# Minibinder design review: an Lrp/AsnC family regulator

The target is an Lrp/AsnC family transcriptional regulator from a Candidatus Woesearchaeota archaeon.

Target sequence: MDARPTFSTIKESDLKILSELRDNSRQTLAEISRKTRISISTVYDRIKFHENDLIKRNTCMIDFQKLGYGIRTSILASANEKDEFRKFAKGHPNINSAFEIDNDFNFLLDCVFPNMSDCRDFVENLEKNGVEKSQVHYIIDEVKVESFMSAKSENKISETKKEEREKAVQTN

Starting binder: SKREARQREELKQYGQFMMPLIVEVRAGQISAEVFGRAFGIYRQMADLSAKVLAQDPELQAFYAAAEAEYRRLQ

All structures and outcomes here are computed predictions, untested by experiment.

## Round 1: E10K, F17I, A38G, I41P

In the starting binder, Glu10 forms a salt bridge with target Arg120 and a hydrogen bond with target Tyr138. Binder Phe17 and Ala38 rest against target Ile140, and binder Ile41 against Tyr138.

The variant is predicted to bind far worse, and no reliable complex emerges. Proline and glycine probably destabilize the binder's second helix, while Lys10 may repel Arg120.

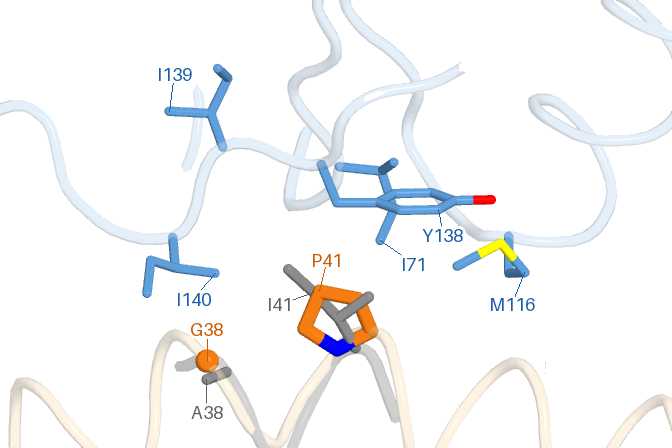
I41P and A38G overlaid on the parent's pose near target Tyr138 and Ile140, with old side chains gray, new ones orange and target residues blue. These views use one predicted model apiece and draw its polar contacts as dashes; some don't hold up in repeat predictions, and the text doesn't count them.

## Round 2: Q7W

Gln7, on the binder's first helix, only grazes target Arg120.

Predicted binding is far better, and this becomes the parent. Trp7 lies against target Arg120, Val123 and Glu124 and hydrogen-bonds to Glu124. Binder Arg3 also settles against Glu124, and binder Arg6 gains a hydrogen bond to target Ser134. The indole likely suits this patch because it covers valine and the nonpolar stems of charged residues while offering a hydrogen-bond donor.

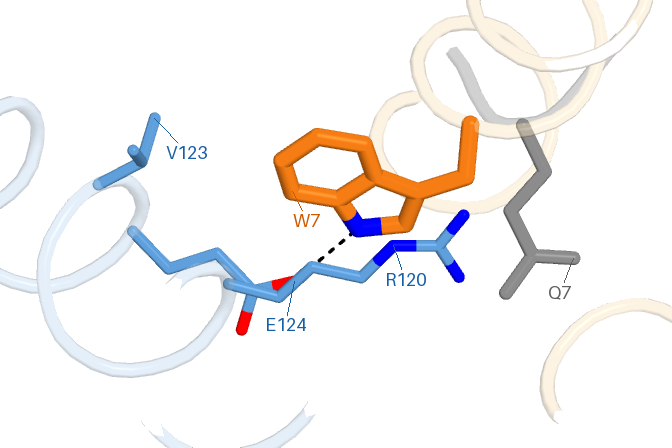
Q7W beside target Arg120, Val123 and Glu124.

## Round 3: E10D, E33R

Binder Glu10 pairs with target Arg120 and both touches and hydrogen-bonds to target Tyr138. Glu33, on the binder's second helix, has no lasting target contact.

The pair is predicted to bind better, and both mutations carry forward. The shorter Asp10 keeps Tyr138 but loses the salt bridge. Arg33 pairs with target Asp141, while binder Arg37 leaves Asp141 and hydrogen-bonds to target Gln65. Placing a positive charge near Asp141 may help, though neither mutation is isolated here.

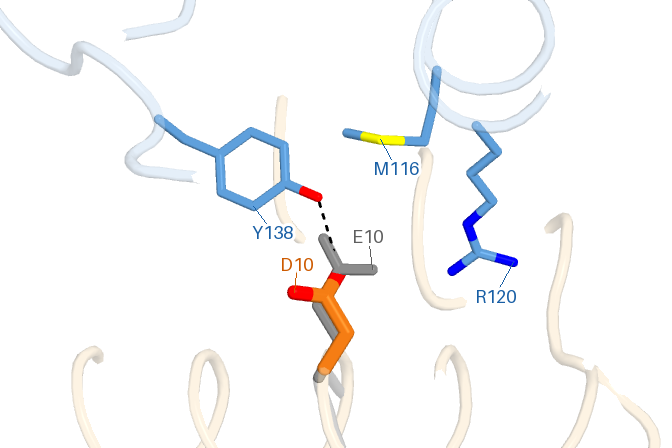
E10D with target Met116, Arg120 and Tyr138.

## Round 4: R6L, M45E

Binder Arg6 makes a salt bridge with target Glu127 and a hydrogen bond with Ser134. Binder Met45 sits against target Met116 and Tyr138.

Modelled binding is far worse, with no dependable placement of the binder. Leucine cannot supply arginine's polar bonds, and glutamate would put a charge in a largely nonpolar spot; either could be responsible.

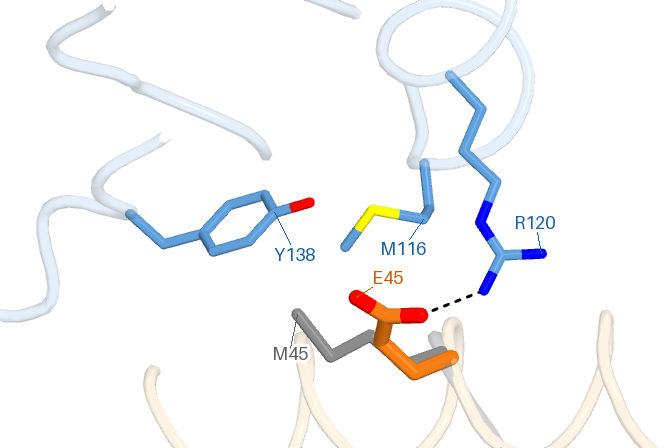
M45E among target Met116, Arg120 and Tyr138.

## Round 5: F35Y, R37K, G40E, E69Q

Of these binder residues, only Arg37 consistently engages the target, hydrogen-bonding to Gln65 and lying against Gln65 and Ile140.

This variant is predicted to bind better and replaces the parent. Lys37 keeps the Gln65 bond and the Ile140 contact, and adds a hydrogen bond to the backbone of target Gly70. The other new residues stay off the target. The added bond may help, as may replacing a flexible glycine within a helix, but the credit belongs to the set.

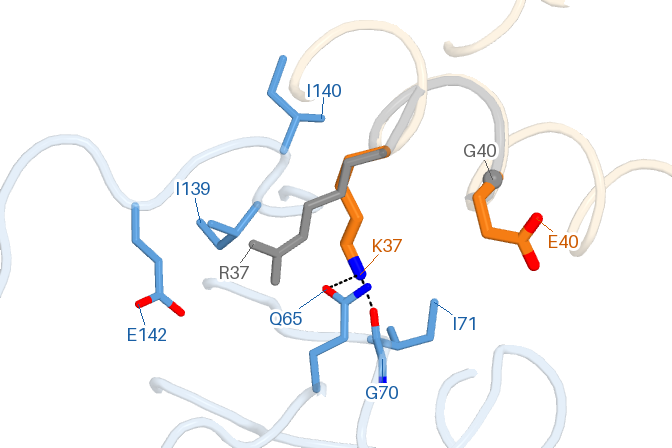
R37K and G40E near target Gln65, Gly70 and Ile140.

## Round 6: W7S, D10W, Y14S, M45L

Binder Trp7 covers target Arg120, Val123 and Glu124. Binder Asp10, Tyr14 and Met45 all meet target Tyr138, with Met45 also reaching Met116.

The prediction is for far worse binding. Ser7 just brushes Arg120, Ser14 loses contact, and Leu45 retains only Met116. Trp10 reaches target Met116, Arg120 and Val123, but none of the mutated positions now holds Tyr138. A tryptophan at 10 apparently cannot offset these combined losses.

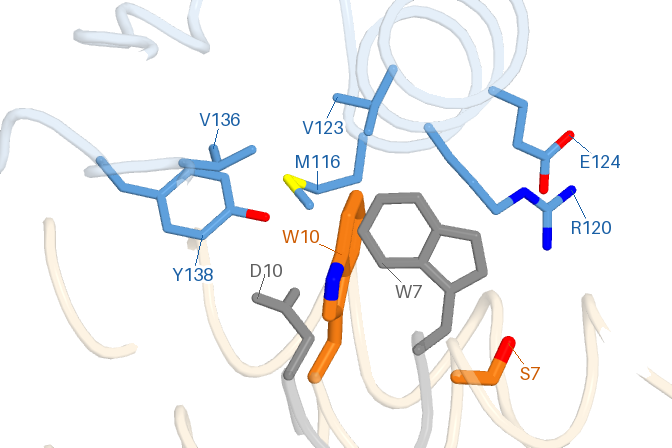
D10W and W7S near target Met116, Arg120, Val123 and Tyr138.

## Round 7: W7Q, D10E, V34T, Q69E

Binder Trp7 spans target Arg120, Val123 and Glu124, while binder Asp10 bonds to target Tyr138. On the second helix, Val34 touches target Ile140 and Asp141; binder Gln69 lies outside the interface.

Together these are predicted to bind far worse. Gln7 hardly reaches Arg120, although Glu10 regains its salt bridge there. Thr34 hydrogen-bonds to Asp141 but leaves Ile140. The new polar bonds seem a poor trade for the lost nonpolar contact.

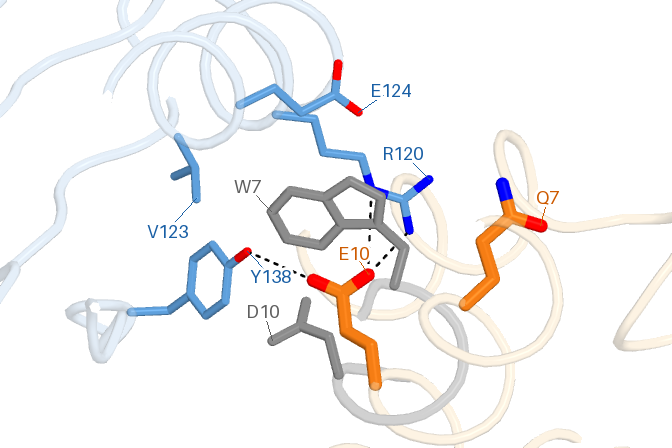
W7Q and D10E with target Arg120, Val123, Glu124 and Tyr138.

## Round 8: L48F

Leu48, on the binder's second helix, nestles against target Met116, Ser117 and Arg120.

This mutation alone makes predicted binding far worse. Phe48 touches the same residues, and binder Asp10 gains a salt bridge with Arg120. However, binder Trp7 loses Arg120, Arg3 loses target Glu124, and Arg6 loses target Ser134. The bulkier ring may shift Arg120 or the whole binder, disturbing the first helix's fit.

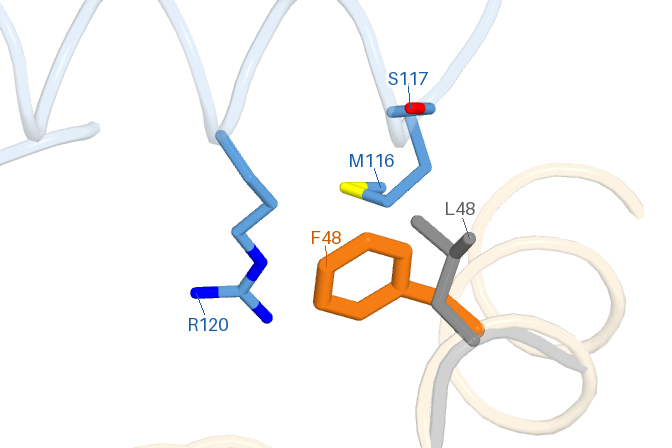
L48F beside target Met116, Ser117 and Arg120, with the parent overlaid on the new pose.

## Round 9: R6K, D10I, A38I, Q44M

Binder Arg6 bonds to target Glu127 and Ser134, and binder Asp10 to target Tyr138. On the second helix, Ala38 touches target Ile140, and Gln44 hydrogen-bonds to the backbone of target Met116.

The variant is expected to bind far worse and cannot be placed with confidence. Ile10 and Met44 cannot make the old side-chain hydrogen bonds, and Ile38 may crowd Ile140, but the individual effects are unresolved.

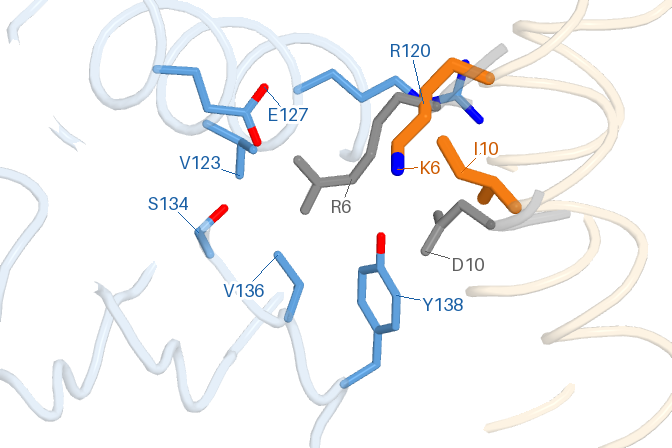
R6K and D10I overlaid on the parent's pose near target Glu127, Ser134 and Tyr138.

## Round 10: D10E

Binder Asp10 rests against target Tyr138 and hydrogen-bonds to it.

Predicted binding is essentially unchanged, so the parent keeps Asp10. Glu10 preserves both interactions and adds a salt bridge with target Arg120. Either acid seems adequate, perhaps because the Tyr138 bond matters more than the bridge. This also cautions against crediting E10D for round 3.

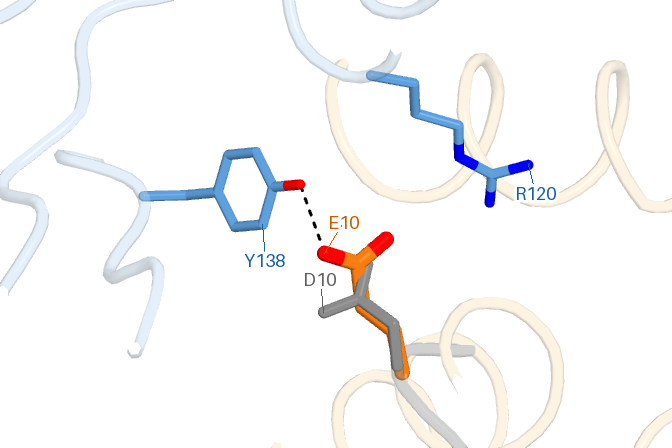
D10E with target Arg120 and Tyr138.

## Round 11: R6T, D10N

In the parent, Arg6 links to target Glu127 and Ser134, and Asp10 to target Tyr138.

The result is far worse predicted binding. Neither Thr6 nor Asn10 holds a target contact, and binder Trp7 loses target Val123 and its hydrogen bond to Glu124. Threonine is likely too short to replace arginine, and neutral asparagine may be a weaker partner for tyrosine. These flanking residues may together help seat Trp7.

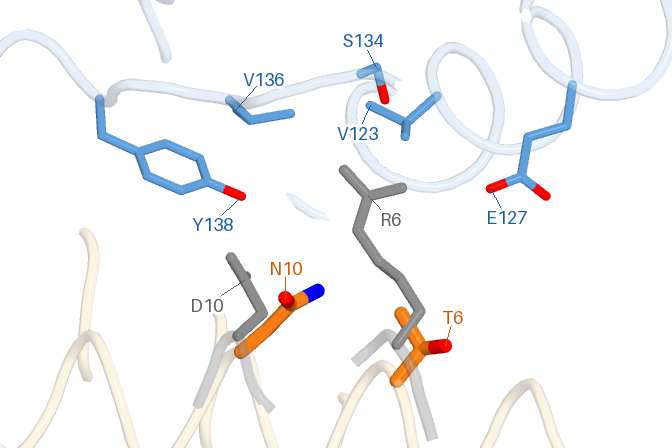
R6T and D10N near target Glu127, Ser134 and Tyr138.

## Round 12: F17M, L21R, M45L, L48I

Binder Phe17 leans on target Ile140, which binder Leu21 only skims. Binder Met45 contacts target Met116 and Tyr138, and binder Leu48 contacts target Met116, Ser117 and Arg120.

The combination is predicted to bind far worse. Met17 loses Ile140 and Ile48 loses Ser117, while Leu45 keeps its partners and Arg21 remains marginal. Side-chain shape probably matters beyond hydrophobicity, although no single mutation can be blamed.

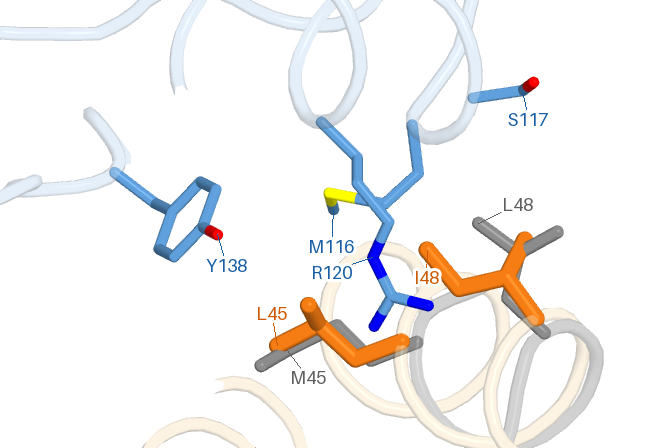
L48I and M45L beside target Met116, Ser117, Arg120 and Tyr138.

## Round 13: W7E, D10E

Binder Trp7 lies across target Arg120, Val123 and Glu124, with binder Asp10 alongside at target Tyr138.

Binding is predicted to be worse. Both glutamates form salt bridges with Arg120, but position 7 no longer touches Val123 or Glu124. Since D10E alone is neutral, losing tryptophan is the likely cause, with charge pairing perhaps compensating in part.

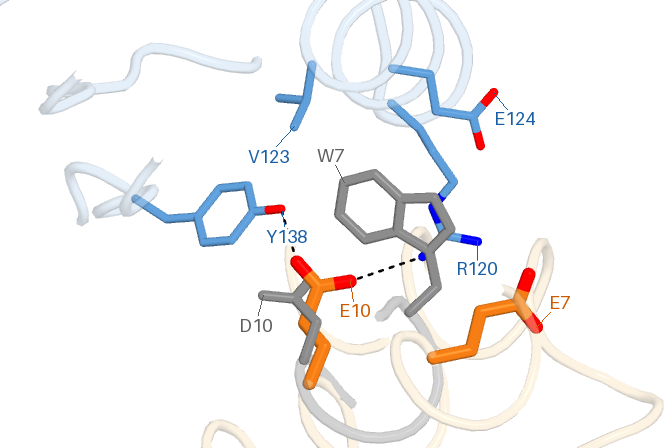
W7E and D10E with target Arg120, Val123, Glu124 and Tyr138.

## Round 14: W7Q

This mutation restores the starting residue at binder position 7, where tryptophan contacts target Arg120, Val123 and Glu124.

On its own, it is predicted to bind far worse. Gln7 makes no persistent contact, and the binder loses hydrogen bonds from Arg6 to target Ser134 and from Asp10 to target Tyr138. Mirroring round 2, this suggests that Trp7 also positions its neighbors.

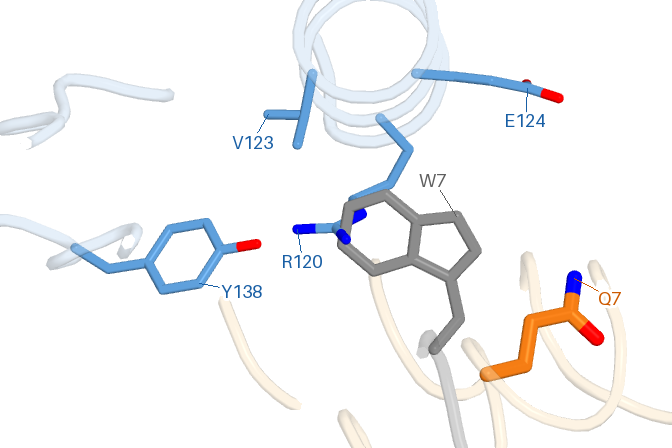
W7Q near target Arg120, Val123, Glu124 and Tyr138.

## Round 15: Y14I, R33K

Binder Tyr14 rests against target Tyr138. Binder Arg33, despite its earlier salt bridge, has no stable target contact in this parent.

The modelled outcome is far worse binding. Neither new residue engages the target, and binder Trp7 slips off target Val123, although binder Leu21 gains target Ile140. Losing the aromatic contact with Tyr138 is the likelier cause, but it is not tested alone.

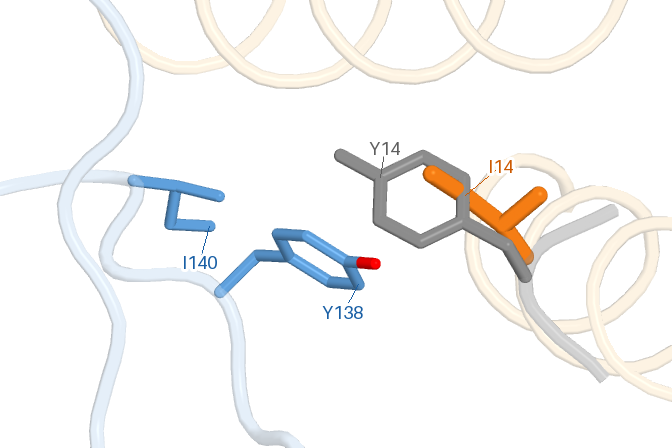
Y14I near target Tyr138 and Ile140.

## The final design and what the target wants

The best design comes from round 5 and carries Q7W, E10D, E33R, F35Y, R37K, G40E and E69Q. It is predicted to bind far better than the start, with a confidently modelled interface.

Final binder: SKREARWREDLKQYGQFMMPLIVEVRAGQISARVYGKAFEIYRQMADLSAKVLAQDPELQAFYAAAEAQYRRLQ

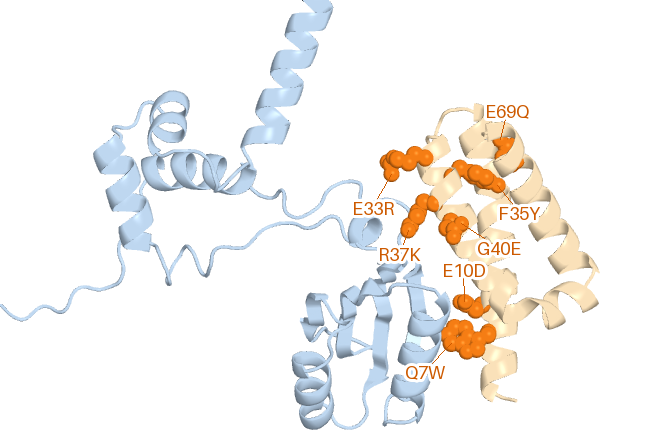
The final complex, with the target pale blue, the binder pale orange and side chains that differ from the start as orange spheres.

The predictions most clearly favor tryptophan at binder position 7, covering target Arg120, Val123 and Glu124. At binder position 48, they favor leucine over phenylalanine against target Met116, Ser117 and Arg120. Binder position 10 accepts either aspartate or glutamate to hydrogen-bond with target Tyr138.

Other preferences rest on modelled contacts and combined mutations. Binder Tyr14, Ile41 and Met45 supply aromatic and nonpolar contact around target Tyr138, while binder Phe17, Val34 and the small Ala38 surround target Ile140. The binder's polar links run from Arg6 to target Glu127 and Ser134, Lys37 to target Gln65 and Gly70, Gln44 to the target Met116 backbone, and Ser49 to target Arg120.

The predictions argue against smaller polar residues at binder position 7 and extra bulk at 48. More tentatively, they disfavor helix breakers in the second helix, charge at 45, and losing the aromatics at 14 and 17 or the arginine at 6. An extra salt bridge to target Arg120 brings no predicted gain in itself.